# A nanobody against a HipA N-terminal domain, one substitution at a time

The target was a HipA N-terminal subdomain 1 domain-containing protein from Fibrobacter; the sequence used may represent just one of its domains.

Target sequence: MNSHKIRSACVFYNNILAGYLLQNSRSYTFLYDSNYVVSQNPSIALDMPKKKRLFRSSYLFPYFQGLLPEGANKAFYCERLGIKRTDKFAMLLNLASHETIGAVTIRERSH

The binder was a nanobody (VHH) of 119 residues.

Starting sequence: EVQLVESGGGVVQPGGSLRLSCAASGSSIINSIMAWYRQAPGKQRELVALIDYNLVPESADSVKGRFTISRVNAKDTVYLQMNSLRPEDTALYYCYMLLIRGGTVTNYWGQGTLVTVSS

In silico complex, binder last:
């Protein structure tokens, strides 16, 4: 039994809470924070306009996928971190917490 | 300890209505995103509707216009009003809480309440 059926994290843009990224089994949900939507801050990606607020996908959204390493770098980071190469959510959390790419920081707390 | 307890499930004919309730204990829901998920036999659990701490609701396309999520923070309770029910809505309905504290999140699930839509 996996005690973490849903995994979730806060997504920050320039240290401002932008939204929440959730993984449920093989599906992903991104929800813009309602205070972020009404702010002057930009959408985090062109294909994720903040006015829509709620996004669902069967795979990690392209914006977040673009933050992950590929090829030999992917294998290297996954081996060093003890993460399965298929576990993009875990990879994202570890990379985004230590090496911010662009303006995005991603944080998780288990309880 | 946070606990979520669903109620209001049952058997209903197509076209009927049900109202689900989810009572939270062990924490206020005021700083949370509350949601309903459902899981039909042999299918993956799917989001039905959510409502954030600013009371802004969002619904899945499959239920938009038929289901309405609401919350009463003073009662630590979330509701799902389900109208124009269809056999496809038959599923175990779960309450979900995403508690937000200091820029971090914690997940909680209820045990589910069964909704059966059949003639």
């Amino acid at each position: 039994m996996n005690s973490h059926k849903i995994r979730s994290a806060c997504v920050f843009y320039n240290n401002i809470l932008a939204g929440y990224l959730l993984q449920n089994s093989r599906s992903y949900t991104f929800l813009y924070d309602s205070n972020y939507v009404v702010s002057q801050n930009p959408s985090i990606a062109l294909d994720m306009p903040k006015k829509k607020r709620l996004f669902r996908s069967s795979y990690l959204f392209p914006y977040f996928q673009g933050l992950l390493p590929e090829g030999a770098n992917k294998a290297f980071y996954c081996e060093r971190l003890g993460i399965k190469r298929t576990d993009k959510f875990a990879m994202l959390l570890n990379l985004a917490s230590h090496e911010t790419i662009g303006a995005v920081t991603i944080r998780e707390r288990s309880h | 300890e946070v606990q979520l307890v669903e109620s209001g499930g049952g058997v209903v004919q197509p076209g009927g209505s049900l109202r689900l309730s989810c009572a939270a204990s062990g924490s206020s829901i005021i700083n949370s995103i509350m949601a309903w998920y459902r899981q039909a036999p042999g299918k993956q659990r799917e989001l039905v509707a959510l409502i954030d701490y600013n009371l802004v609701p969002e619904s899945a396309d499959s239920v938009k216009g038929r289901f309405t999520i609401s919350r009463v923070n003073a009662k630590d309770t979330v509701y799902l009003q389900m109208n124009s029910l269809r056999p496809e809505d038959t599923a175990l309905y779960y309450c979900y809480m995403l508690l937000i504290r200091g820029g971090t999140v914690t997940n909680y699930w209820g045990q589910g309440t069964l909704v059966t839509v059949s003639s």

The site spanned a strand surface of the target, including Ser8, Tyr20 and Leu31, a polar patch around Ser34, Asn35 and Arg53, and segments near both termini. The nanobody approached it with its three complementarity-determining regions (CDRs) and part of its framework. Residues are numbered sequentially along each chain, without an antibody numbering scheme.

All structures and binding effects described here came from computation rather than experiment. Each variant was made from, and compared with, the best design so far, called the reference.

## 1. Tyr96→Glu

This substitution at the base of CDR3 was predicted to be deleterious. Tyr96 had rested against the target's Ile6, whereas the glutamate variant could not be placed reliably on the target. A short, charged side chain is probably a poor substitute for an aromatic ring beside a hydrocarbon group. Tyrosine stayed.

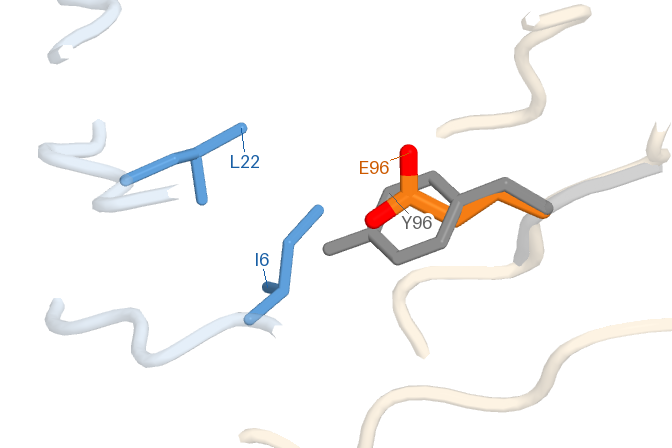
Tyr96→Glu overlaid on the earlier pose near target Ile6 and Leu22, with the old side chain gray, the new one orange and target residues blue. In every panel, a dashed line is a polar contact in that particular model; a bond that most other predictions lack is treated as absent in the text.

## 2. Ile33→Met

Methionine at this CDR1 position was expected to make a weaker binder and was not kept. Ile33 had nestled against target Tyr20 and Leu31; with methionine, the model found no dependable binding arrangement. Both side chains are hydrophobic, so the compact, branched shape of isoleucine may have suited this surface better than a long, flexible chain.

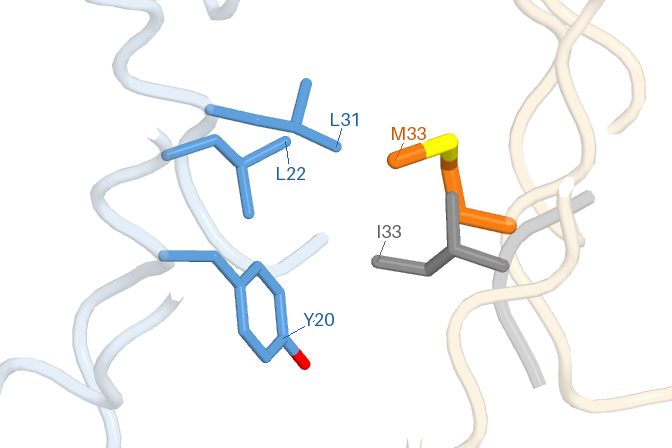
Ile33→Met beside target Tyr20, Leu22 and Leu31.

## 3. Leu98→Ser

The serine variant underperformed in silico, leaving the reference unchanged. Leu98 in CDR3 had lain against the ring of target Tyr20, and after the substitution the binder's position became uncertain. Small, polar serine presumably could not supply the nonpolar surface that leucine offered.

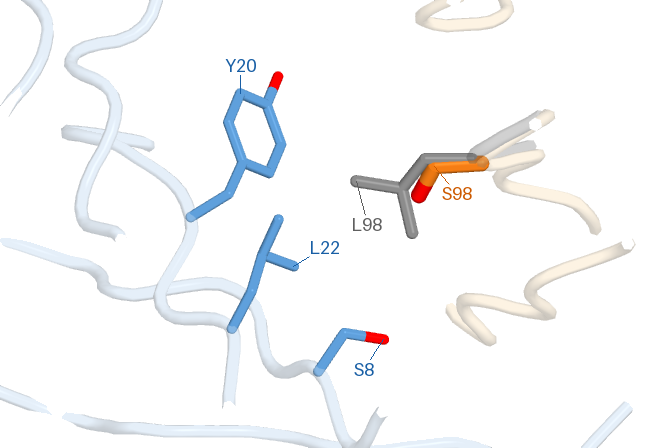
Leu98→Ser overlaid on the earlier pose near target Ser8, Tyr20 and Leu22.

## 4. Gly102→Arg

Arginine in CDR3 was predicted to boost binding, and this variant became the reference. Neither glycine nor arginine made a persistent target contact here. Nearby, however, binder Thr104 gained contact with target Ser110, and binder Val105 formed a backbone-to-backbone hydrogen bond with target Glu108. Replacing a flexible glycine may have favored a loop shape that lay along the target's C-terminal tail.

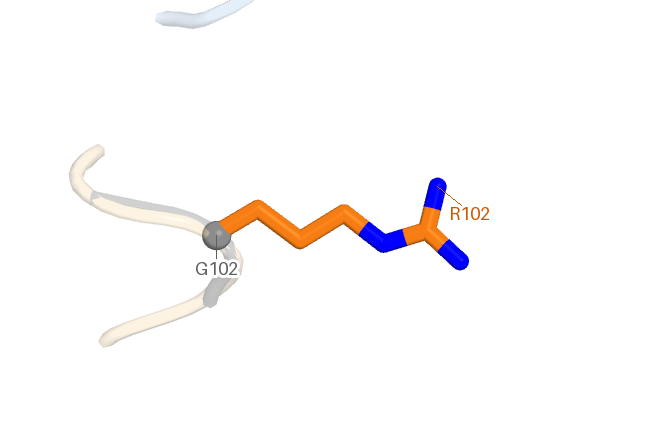
Gly102→Arg, with no target residue close enough to be drawn.

## 5. Leu55→Gly

By the model, this CDR2 variant was more likely to bind, and it was carried forward. Position 55 had no lasting contact with the target before or after. The binder actually lost a hydrogen bond from Gln44 to target Ser25, along with the contacts gained in variant 4, so the contacts did not explain the result. One possibility is that glycine eased the backbone turn in CDR2.

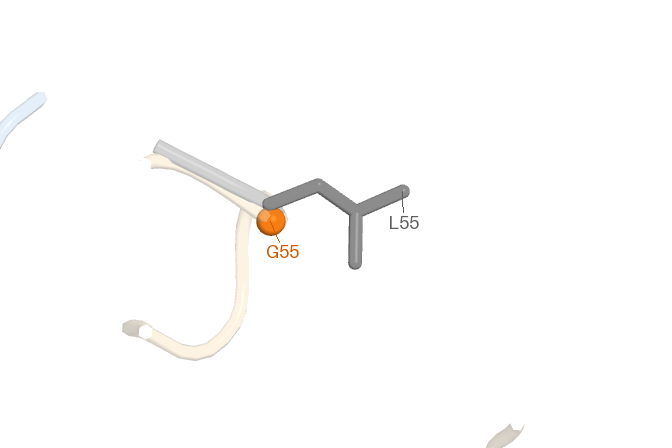
Leu55→Gly, with no target residue within drawing range.

## 6. Asn54→Leu

Leucine at this CDR2 position was predicted to diminish binding sharply, so asparagine was retained. The binder's Asn54 had hydrogen-bonded to target Ser34 and Asn35, while leucine only grazed them. The two side chains are similar in size, but leucine cannot form hydrogen bonds, which likely left this polar patch short of partners.

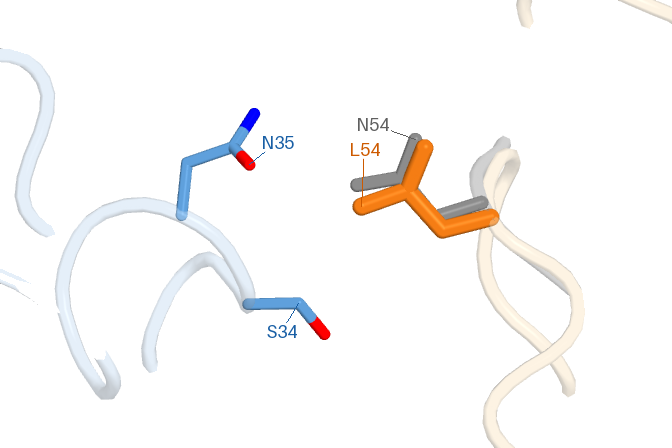
Asn54→Leu next to target Ser34 and Asn35.

## 7. Ser59→Phe

This variant was expected to be a much weaker binder and was discarded. Ser59 in CDR2 had made only marginal contact with target Leu54, yet phenylalanine left the model without a trustworthy complex. So light a contact hardly accounted for so large an effect. The bulky ring may instead have disturbed the nanobody's local structure.

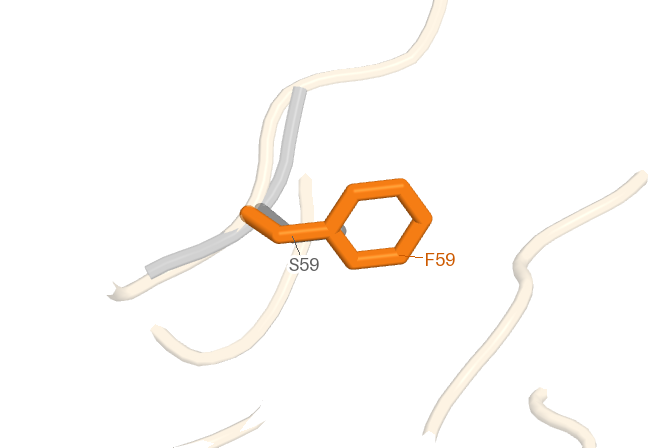
Ser59→Phe overlaid on the earlier pose, with no target residue near enough to show.

## 8. Asn107→Gln

Lengthening this CDR3 side chain was predicted to be strongly deleterious, and the reference stood. Binder Asn107 had touched target Ile6 and hydrogen-bonded to Ser8; the glutamine variant had no well-defined placement. Glutamine keeps the amide but adds a methylene group, which suggests that the amide's exact reach mattered.

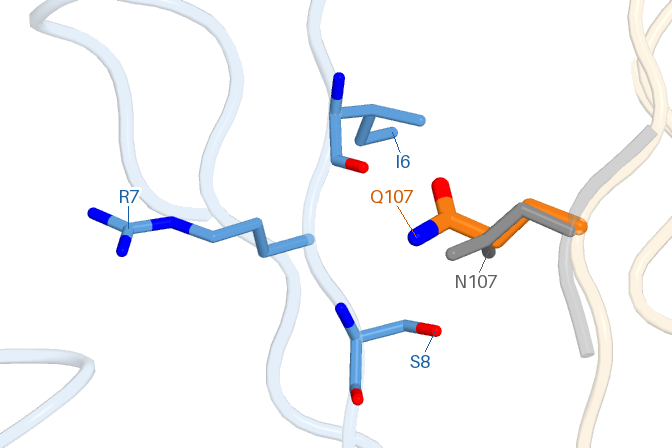
Asn107→Gln overlaid on the earlier pose near target Ile6, Arg7 and Ser8.

## 9. Val105→Leu

The leucine variant outperformed the reference in silico and replaced it. Val105 in CDR3 had covered target Ser8 and Ala9; leucine kept both and extended to Cys10 and Glu108. The longer hydrophobic side chain plausibly filled this stretch of surface more completely.

Other contacts shifted too. Binder Val56 and Arg101 gained hydrogen bonds involving backbone atoms with target Arg53 and Ser110, respectively. Binder Leu98 lost contact with target Tyr20, as did binder Thr104 with target Arg109.

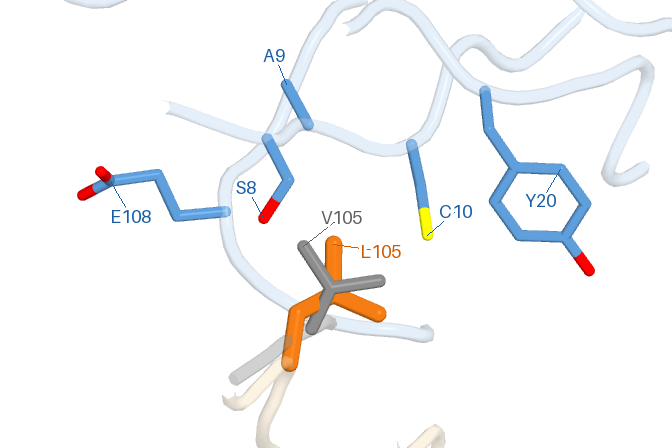
Val105→Leu among target Ser8, Ala9, Cys10, Tyr20 and Glu108.

## 10. Leu50→Phe

Phenylalanine at this CDR2 position was less likely to bind the target, by the model, and was not adopted. Leu50 had contacted target Leu31, while the ring also reached Leu22, Thr29 and Leu54. Binder Trp109 gained a hydrogen bond to the backbone of target His4, but binder Asn107 lost its bond to target Ser8. The extra bulk may have nudged the binder out of register, at a cost the broader packing did not repay.

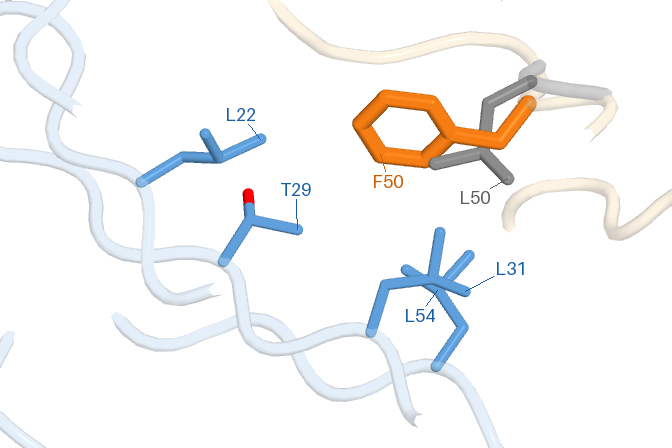
Leu50→Phe among target Leu22, Thr29, Leu31 and Leu54.

## 11. Asn107→Gln

Tried again, now with Leu105 present, glutamine was predicted to diminish binding greatly and was set aside. In this reference, Asn107 had hydrogen-bonded to target Ser8 and the backbone of Ile6, while also resting against Ile6. The variant once more lacked a reliable docking geometry, supporting the inference that a longer amide did not fit.

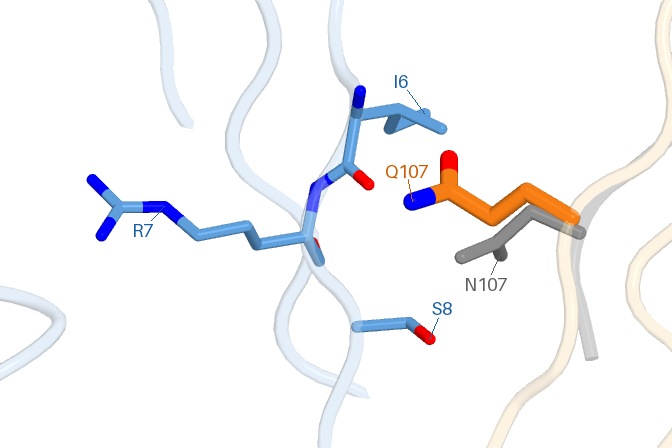
Asn107→Gln overlaid on the earlier pose beside target Ile6, Arg7 and Ser8.

## 12. Ile30→Ser

This CDR1 substitution was predicted to be beneficial and passed into the reference. Neither residue engaged the target consistently, although Trp109 in the binder's framework gained a hydrogen bond to the backbone of target His4. Serine generally suits a solvent-facing position better than isoleucine does, but the contacts did not reveal how the two changes were linked.

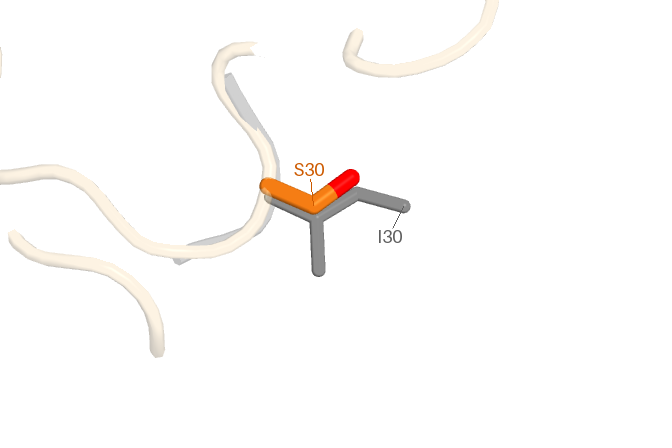
Ile30→Ser, with no target residue close enough to appear.

## 13. Asp52→Asn

A much weaker binder was expected from this CDR2 change, and aspartate remained. Asp52 had formed a hydrogen bond with target Ser34 and a salt bridge with target Arg53. With asparagine, the model could not settle on a complex. Because asparagine preserves size and can still hydrogen-bond, the missing negative charge was the likeliest cause.

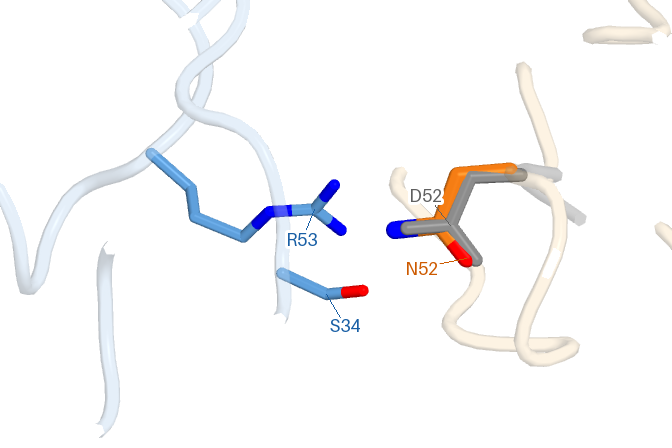
Asp52→Asn overlaid on the earlier pose near target Ser34 and Arg53.

## 14. Asn107→Asp

Aspartate underperformed in silico, so the reference kept asparagine. The hydrogen bonds to target Ser8 and the Ile6 backbone disappeared, leaving only a faint touch on Ile6. Binder Tyr37 gained contact with target Ile6, while binder Leu47 lost contact with target Arg56.

Aspartate matches asparagine in length but cannot normally donate a hydrogen bond through its side chain. Taken with the glutamine variants, this suggested a need for both the amide and its short reach.

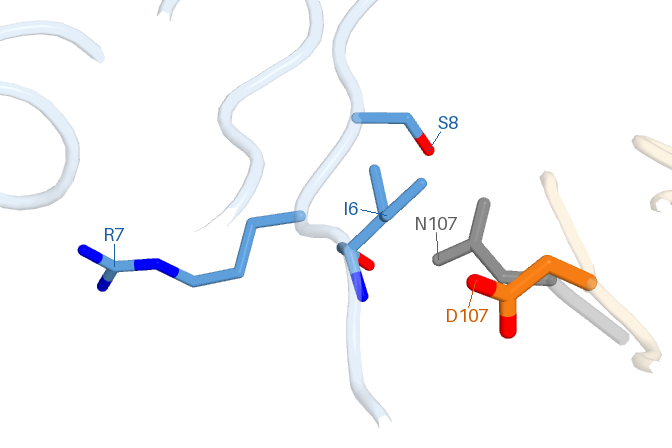
Asn107→Asp beside target Ile6, Arg7 and Ser8.

## 15. Gly103→Asp

The model predicted a boost in binding from this CDR3 substitution, which was carried forward. Glycine had skimmed target Arg109 and Ser110, and aspartate similarly skimmed Glu108 and Arg109, without a salt bridge. The gains lay next door: binder Arg101 and Arg102 formed new backbone-mediated hydrogen bonds with target Ser110, and the Arg102 backbone paired with that of target His111. Aspartate may have steadied the loop against the target's tail.

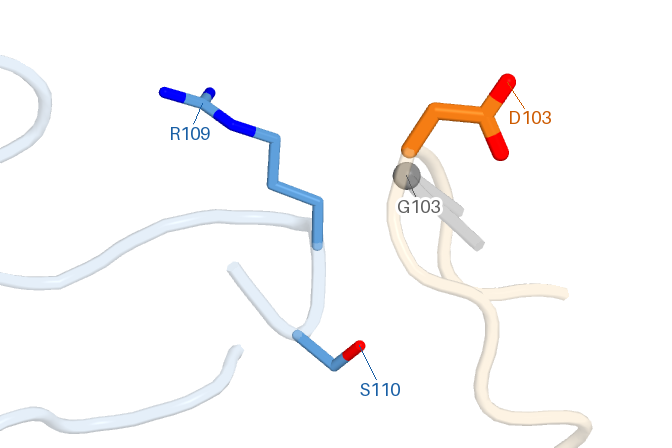
Gly103→Asp near target Arg109 and Ser110.

## 16. Thr104→Asn

This CDR3 exchange was predicted to be neutral, and threonine was left in place. Both residues only brushed target Glu108 and Arg109. Swapping one small polar side chain for another apparently mattered little at the edge of the interface.

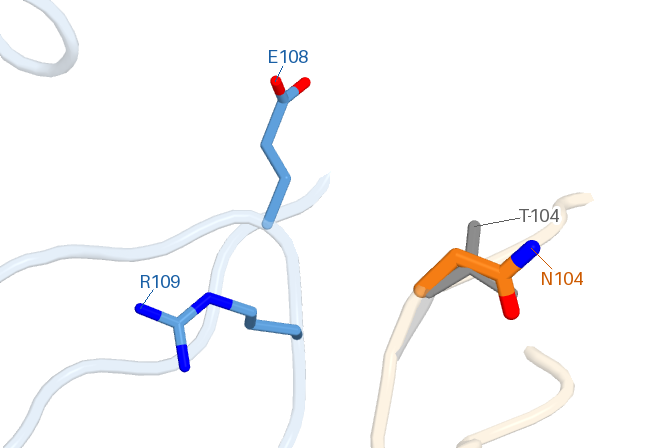
Thr104→Asn near target Glu108 and Arg109.

## What this target wants from a binder

The best design was variant 15, combining Ile30→Ser + Leu55→Gly + Gly102→Arg + Gly103→Asp + Val105→Leu. It was predicted to bind far better than the starting nanobody, with a confidently modelled interface.

Final sequence: EVQLVESGGGVVQPGGSLRLSCAASGSSISNSIMAWYRQAPGKQRELVALIDYNGVPESADSVKGRFTISRVNAKDTVYLQMNSLRPEDTALYYCYMLLIRRDTLTNYWGQGTLVTVSS

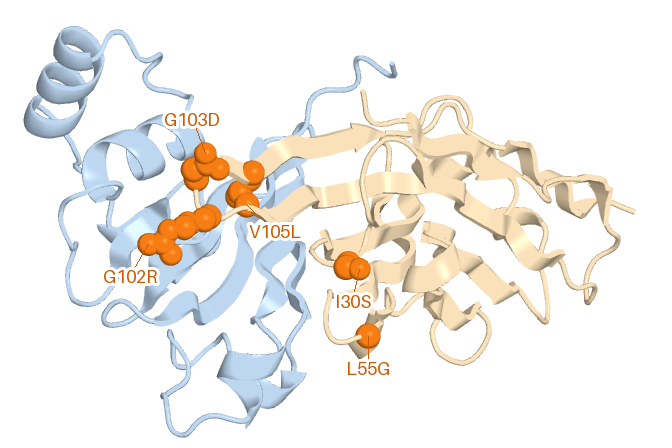
The whole final complex, with the target pale blue, the binder pale orange and side chains that differ from the start as orange spheres.

The predictions favored precisely matched polar groups: a negative charge at binder position 52 for target Arg53, asparagine at 54 for target Ser34 and Asn35, and asparagine at 107 for target Ser8 and the Ile6 backbone. Changing the charge, length or polarity at these positions brought the largest predicted losses among the directly contacting residues.

On the strand surface and around target Ile6, they favored hydrophobic side chains of the right shape: binder Ile33 against target Tyr20, Leu50 against Leu31, Tyr96 against Ile6, and Leu98 near Ser8. Binder position 105 profited from leucine's reach toward target Cys10, but added bulk at 50 and 59, methionine at 33, and the polar replacements tried at 96 and 98 were all disfavored.

Finally, the predictions favored arginine and aspartate over glycine at binder positions 102 and 103, in a loop whose backbone bonded to the target's C-terminal tail. Away from the contacts, they preferred serine at 30 and glycine at 55 to the original hydrophobic residues, for reasons that remained uncertain.